Interviewer: The target is an AbiEi antitoxin C-terminal domain-containing protein from Mycobacteriales.

Its sequence is: MASYTHSRMRQGRDLVVDPQSHAGEVARFLNHVVRGPGRQDCWLWTGAIGSDGYGRFALRRGGWRQVGMVRPSRYALALALAGQPLPGEVRALHECDVTLCVRVVTEQELVAGVRPHVTAGTQRENMEQMVARGRGGGRPRLIARGAGLRARRERALALREAVRSGWDSAAVEEAMLGGQPRLW

The starting nanobody is: QVQLQQSGGGLVQAGGSLRLSCAASGRTFDISAVGWFRQAPGKEREFVGGIVRNVRLITYADSVRGRFTISRDDAKATVYLQMNSLKPEDTAVYYCATALGLGIIERPENYDIWGQGTQVTVSS

Computed backbone of the complex, before any changes:
Amino acid sequence: MASYTHSRMRQGRDLVVDPQSHAGEVARFLNHVVRGPGRQDCWLWTGAIGSDGYGRFALRRGGWRQVGMVRPSRYALALALAGQPLPGEVRALHECDVTLCVRVVTEQELVAGVRPHVTAGTQRENMEQMVARGRGGGRPRLIARGAGLRARRERALALREAVRSGWDSAAVEEAMLGGQPRLW
Amino acid sequence: QVQLQQSGGGLVQAGGSLRLSCAASGRTFDISAVGWFRQAPGKEREFVGGIVRNVRLITYADSVRGRFTISRDDAKATVYLQMNSLKPEDTAVYYCATALGLGIIERPENYDIWGQGTQVTVSS
């Protein structure tokens, strides 16, 4: 245990969110979240959005030199762990393909048929998932290109706008399409 | 009620591999986490690795990281411990355990139901 932080220069920082000792921080986080009303709906981050289309949540902790930026989805994972540390090398995977989603589905909900949204994964798994999607035999999706990054950010901005005054299902559906023609 | 059945164990040469299984039955949807622990003769039980189910977080003790892998088969309600590059120091009775509530998964007191134990012996 003495070498906990000793061995990791290339990994990110561990994140612990304790609902009791971090209650104010958790309240501030949740104030940026709009939950979809349907049982399969995402819960969308409405705060800051980075150039990559992911959210940014600023927080300050003891021992940190500066205000830290974390992805809201990673914060949601740590909150769901209720004090169990989320290791720095663990990334949020978006099973729903919505970068602003912060929904961590409970085990009871999974058994009841709610699809997974945000889950834990490694950097390697995240990279392999991105490559597999770019190499599929179905309709192609662009990965890690400039047009792809701009489209991802534009979709995120549209989703944030769609829920600015509360969840608007029609606006959310339109934002999910990203300006693409309907496929029906 | 949850019951656990372990299998797999045995004798293997140093450098070899074994796969342990921990099959759950009963009210398995109540399980929040599964942990693997081991206890060598004359030593205290130590954490090997574990998984938090809904988040899909997997954590390993430093002594086994890179050599052991935890995986799961939800259809069979079974968690596996794949042990590669085994060393004589890995010789122990291995236990799987389940937690019905969530706490720090490295702590054995946070687990409610324990398997019967499986002997693993690694000869030099």

All structures and binding outcomes here are computed predictions, not experimental measurements.

Is the nanobody's N54S variant a stronger binder?

Designer: No, it is predicted to be weaker. In CDR2, Asn54 hydrogen-bonds to the backbone of target Val105, rests against Thr106 and Glu107, and bonds to Glu107 through its own backbone. With serine, no reliable binding pose emerges. The shorter side chain may fail to reach Val105.

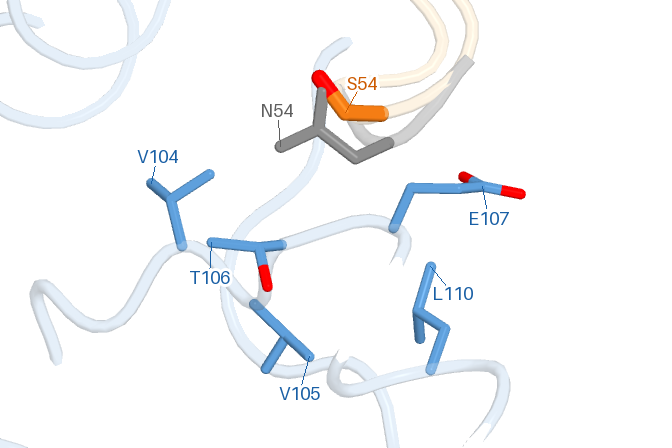
N54S near target Val105, Thr106 and Glu107, with the old side chain gray, the new one orange and target residues blue. Here and below, any dashes link polar atoms that lie close in one sampled model; the text counts only contacts that most of the models share.

Interviewer: Is it correct to say that L57V outperforms the parent sequence?

Designer: No, it is predicted to do far worse. Leu57, also in CDR2, nestles among target Leu81, Pro87, Val90 and Ala120. The valine candidate cannot be placed with confidence, perhaps because valine is too short to cover this hydrophobic patch.

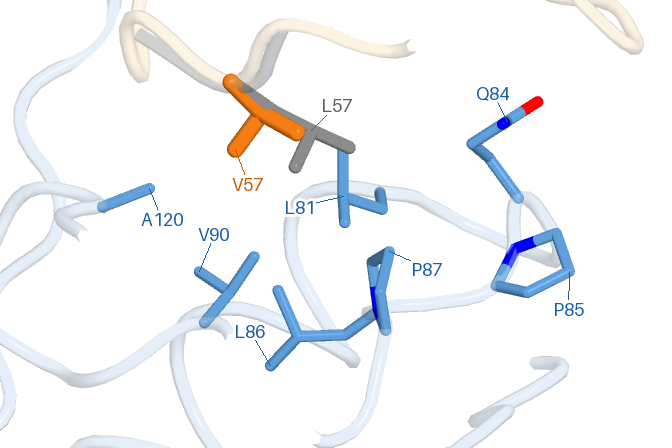
L57V overlaid on the parent's pose, near target Leu81, Pro87, Val90 and Ala120.

Interviewer: Would dropping N54Q mean missing a better binder?

Designer: No, predicted binding declines, and the pose is uncertain. Glutamine keeps the amide but carries it one carbon farther out. Taken with serine, this suggests that bonding to the backbone of target Val105 depends on asparagine's particular reach.

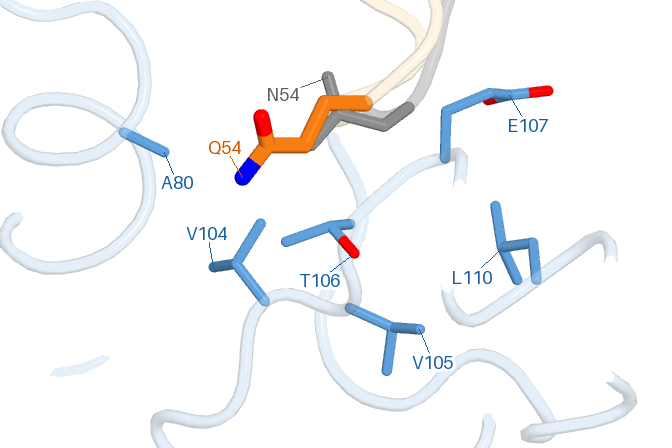
N54Q beside target Val105, Thr106 and Glu107.

Interviewer: Would I104Q strengthen the nanobody's grip?

Designer: No, the modelled grip weakens. Ile104 in CDR3 only grazes target Gln84, yet the more polar glutamine leaves no dependable pose. So light a contact does not explain the loss.

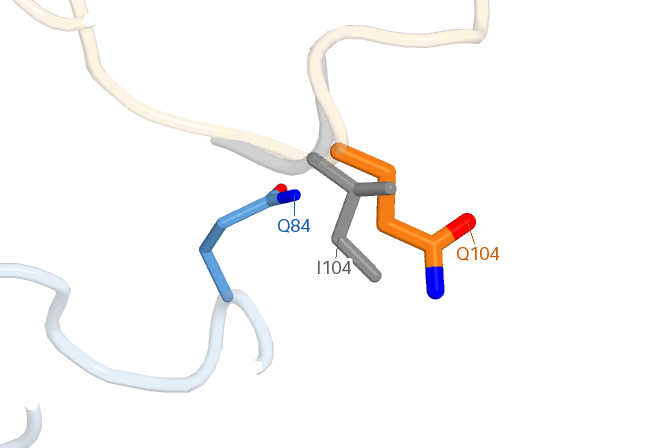
I104Q beside target Gln84.

Interviewer: What happens to binding with I105T?

Designer: It is predicted to go down. Ile105 in CDR3 lies against target Gln84 and hydrogen-bonds to it through the nanobody backbone. Threonine could in principle keep that bond, but the candidate's placement is unclear. Its smaller, polar side chain probably offers poorer packing.

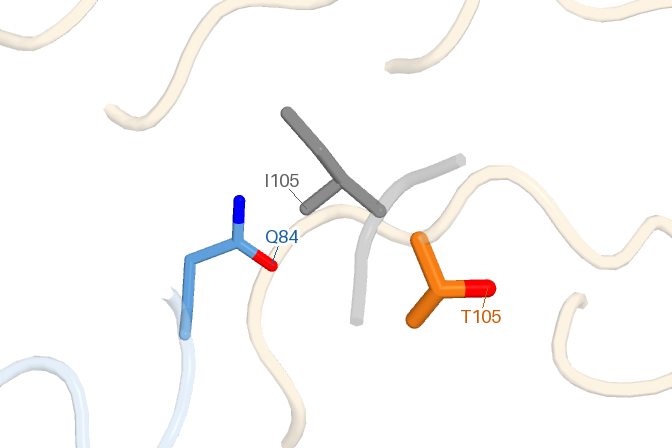
I105T overlaid on the parent's pose, beside target Gln84.

Interviewer: Is the L57I candidate a stronger binder?

Designer: No, it is predicted to be much weaker, with no trustworthy pose. Isoleucine matches leucine in size but, like valine, branches right next to the backbone. The patch around target Leu81 and Val90 therefore seems to select for shape as well as hydrophobicity.

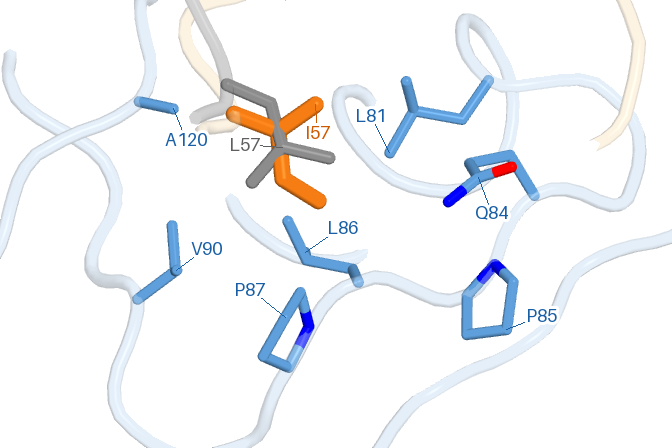
L57I overlaid on the parent's pose, near target Leu81, Pro87, Val90 and Ala120.

Interviewer: Is it fair to say that I105L outperforms the parent sequence?

Designer: Yes, it is predicted to bind better, and it replaces the starting nanobody as the parent sequence. Leu105 keeps both the backbone hydrogen bond and the packing with target Gln84. Since the contacts are the same, the reason is uncertain, though leucine's branching may fit there more comfortably.

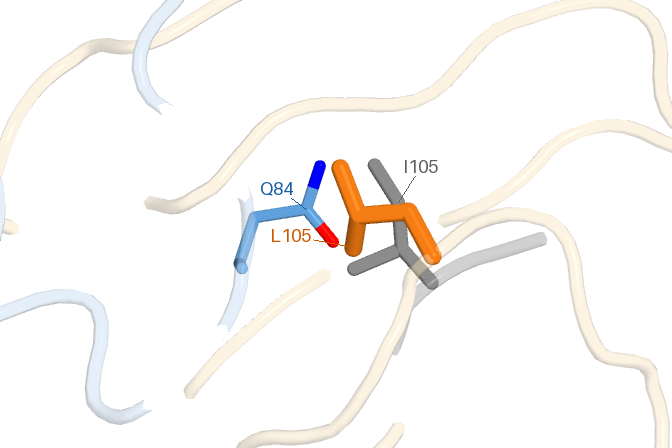
I105L beside target Gln84.

Interviewer: If I set R56I aside, do I lose a better binder?

Designer: No, computed binding falls sharply. Arg56 in CDR2 leans on target Thr119 in the parent, and in the starting design it also forms a salt bridge with target Glu95. Isoleucine gives no reliable pose, possibly because it lacks arginine's reach and charge.

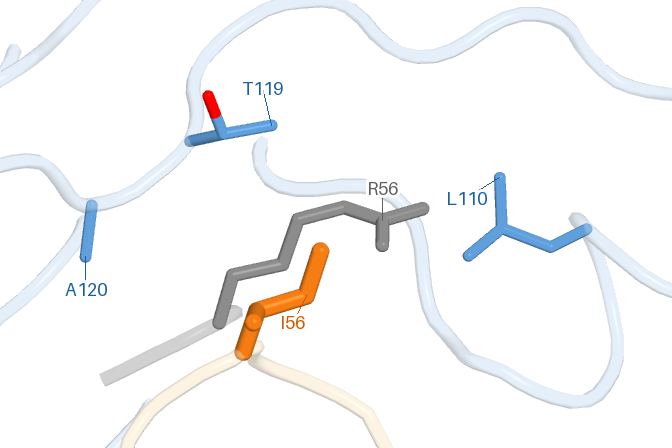
R56I near target Leu110, Thr119 and Ala120.

Interviewer: Would R53E tighten the hold on the target?

Designer: No, it greatly weakens the predicted hold. Arg53 in CDR2 lies against target Glu107 and forms a salt bridge with it. Glutamate would put a negative charge beside another, a plausible reason why this candidate finds no convincing pose.

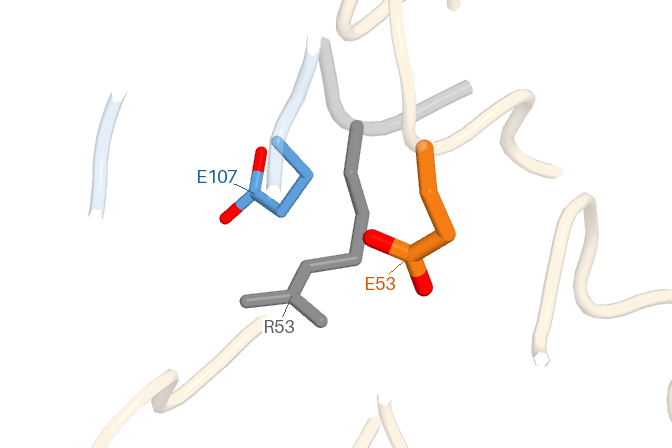
R53E beside target Glu107.

Interviewer: What happens to binding in the I104H candidate?

Designer: It is expected to drop. In the current parent, Ile104 just brushes target Gly83, Gln84 and Pro85, whereas histidine hydrogen-bonds to the backbone of Gly83. That bond may not repay the cost of taking polar groups out of water. Like glutamine, histidine seems less suited here than a hydrophobic residue.

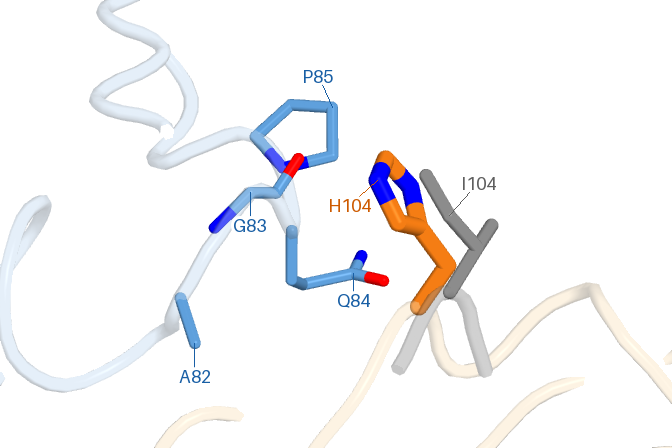
I104H near target Gly83, Gln84 and Pro85.

Interviewer: Does L105R make a stronger binder?

Designer: No, a far weaker one is predicted. Leu105's packing and backbone bond with target Gln84 give way to an uncertain pose. Together with threonine, arginine suggests that this position prefers a medium-sized nonpolar side chain, even though its partner is polar.

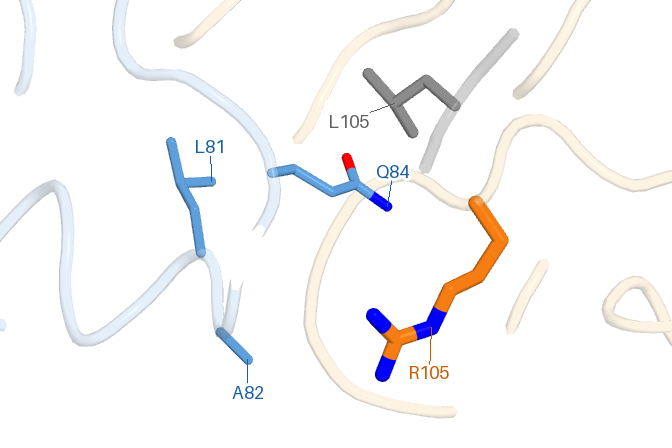
L105R near target Leu81, Ala82 and Gln84.

Interviewer: Can we say that R56H outperforms the parent sequence?

Designer: No, its predicted binding is much poorer, and no clear pose emerges. Histidine is shorter than arginine, more rigid and mostly uncharged, so it may be unable to lie along target Thr119 in the same way.

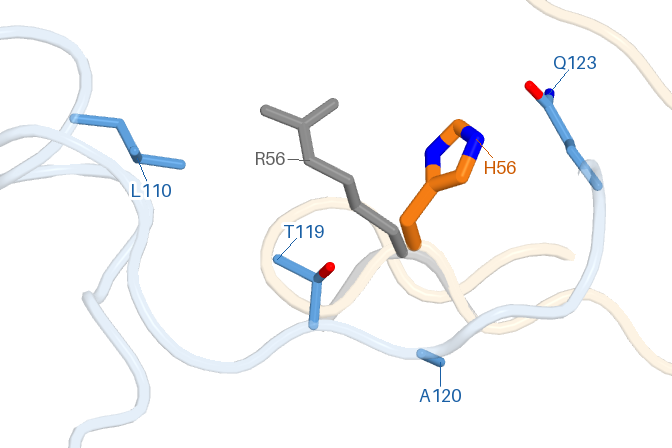
R56H near target Leu110, Thr119, Ala120 and Gln123.

Interviewer: Would leaving out V55I cost us a better binder?

Designer: No, modelled binding declines. Val55 in CDR2 touches target Leu81 and shares a backbone-to-backbone hydrogen bond with Ala120. Isoleucine keeps both and also reaches target Leu77, so the contacts alone do not explain the decline. The extra bulk might crowd the site.

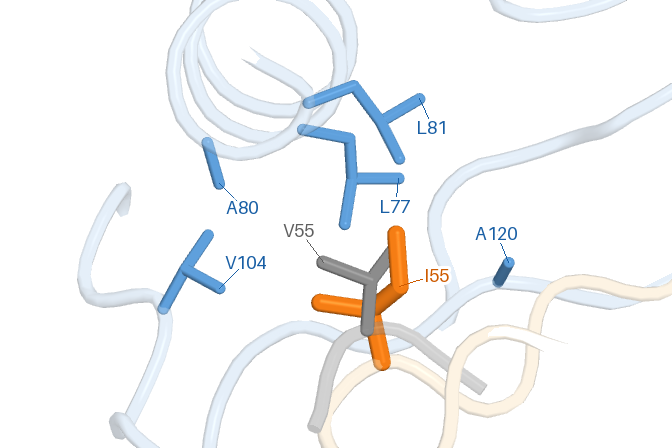
V55I among target Leu77, Ala80, Leu81 and Ala120.

Interviewer: Would V55P strengthen the grip?

Designer: No, predicted binding stays roughly where it is, so the parent keeps valine. Proline, which has no backbone NH, loses the bond to target Ala120 but sits against Leu77 and Ala80 as well as Leu81. Nearby, nanobody Asn54, Arg56 and Leu57 lose their packing with target Thr106, Thr119 and Val90, respectively. The gains and losses appear to cancel.

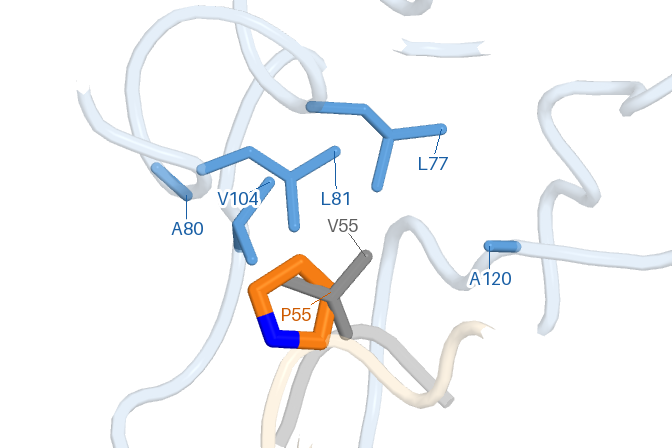
V55P among target Leu77, Ala80, Leu81 and Ala120.

Interviewer: What does the R56M replacement do to binding?

Designer: It lowers it in the prediction. Methionine loses arginine's packing against target Thr119 and only skims Ala120. It costs less than isoleucine or histidine, which suggests that a long, flexible chain helps but cannot fully stand in for arginine with its charged tip.

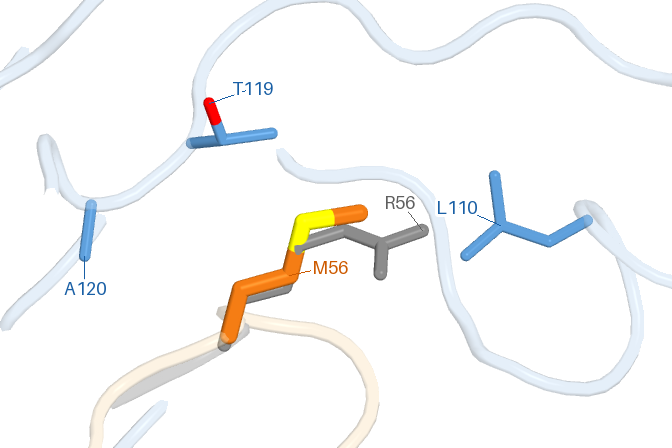
R56M near target Leu110, Thr119 and Ala120.

Interviewer: Is the T59Y candidate a stronger binder?

Designer: Yes, it is predicted to be stronger, and T59Y joins I105L in the parent sequence. Thr59 in CDR2 has no lasting contact with the target. Tyrosine reaches target Tyr4, Gln84 and Pro87 and hydrogen-bonds to the backbone of Pro85. The pose shifts, and nanobody Val55 loses its packing with target Leu81, as does nanobody Leu57 with target Pro87. The broad ring and its hydroxyl apparently more than compensate.

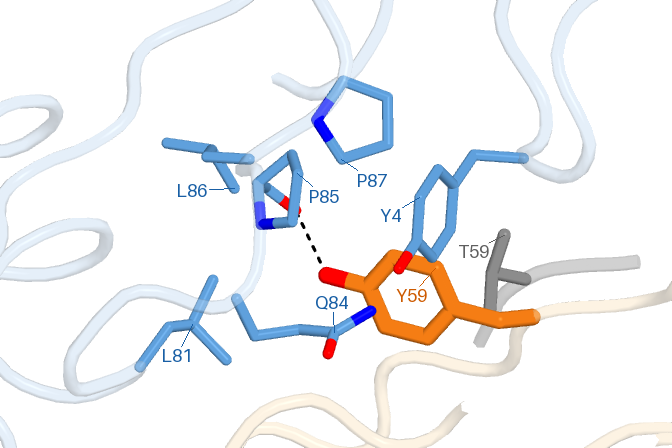
T59Y near target Tyr4, Gln84, Pro85 and Pro87.

Interviewer: Is it correct to say that I31A outperforms the parent sequence?

Designer: Yes, predicted binding improves by a large margin, and the replacement is kept. Ile31 in CDR1 only grazes target Glu107, and alanine makes similarly faint contact with Glu107 and Gln108. The larger changes are in its neighbours. Nanobody Asp30 now rests on target Gln108 and hydrogen-bonds to it through its own backbone, while nanobody Thr28 takes over from Phe29 against target Val111. Removing bulk may let the loop settle better along this target helix.

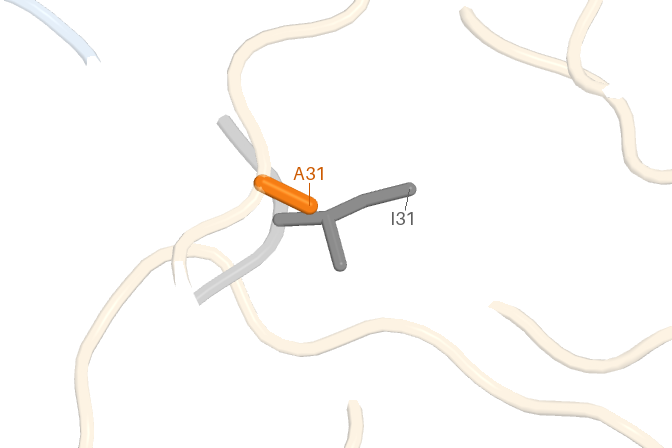
I31A, with no target residue close enough to be drawn.

Interviewer: Which candidate is best overall?

Designer: The one combining I105L, T59Y and I31A. It is predicted to bind far better than the starting nanobody, and its interface is modelled with confidence.

Its sequence is: QVQLQQSGGGLVQAGGSLRLSCAASGRTFDASAVGWFRQAPGKEREFVGGIVRNVRLIYYADSVRGRFTISRDDAKATVYLQMNSLKPEDTAVYYCATALGLGILERPENYDIWGQGTQVTVSS

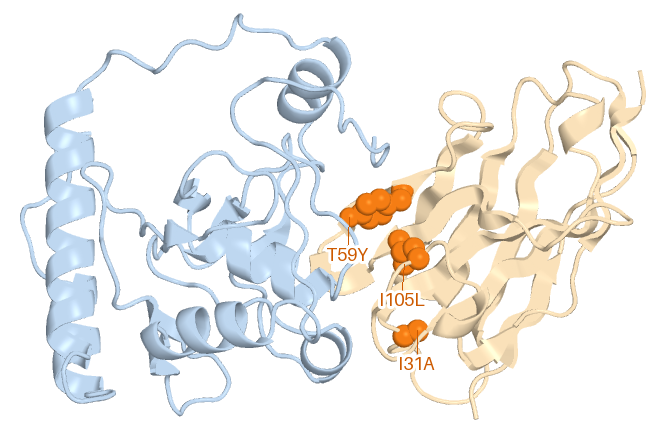
The whole final complex, with the target pale blue, the nanobody pale orange and the side chains from I31A, T59Y and I105L as orange spheres.

Interviewer: So what does this target want from a binder?

Designer: The predictions favor a closely fitted CDR2. That means Arg53 for the charge of target Glu107, Asn54 for the backbone of target Val105, and Leu57 for the hydrophobic patch of target Leu81, Val90 and Ala120. They also favor arginine at nanobody position 56, a compact valine or proline at 55, and a tyrosine at 59 that spans target Tyr4 and the loop from Gln84 to Pro87.

In CDR3, they favor nonpolar Ile104 and Leu105 against target Gly83 and Gln84. In CDR1, they favor a small alanine at 31, with its neighbours engaging target Gln108 and Val111.

They argue against reversing the charge at nanobody position 53, changing the length at 54, using isoleucine at 55, branching next to the backbone at 56 or 57, and placing polar residues at 104 or 105. Neither a similar side chain nor an added contact guarantees that predicted binding holds up.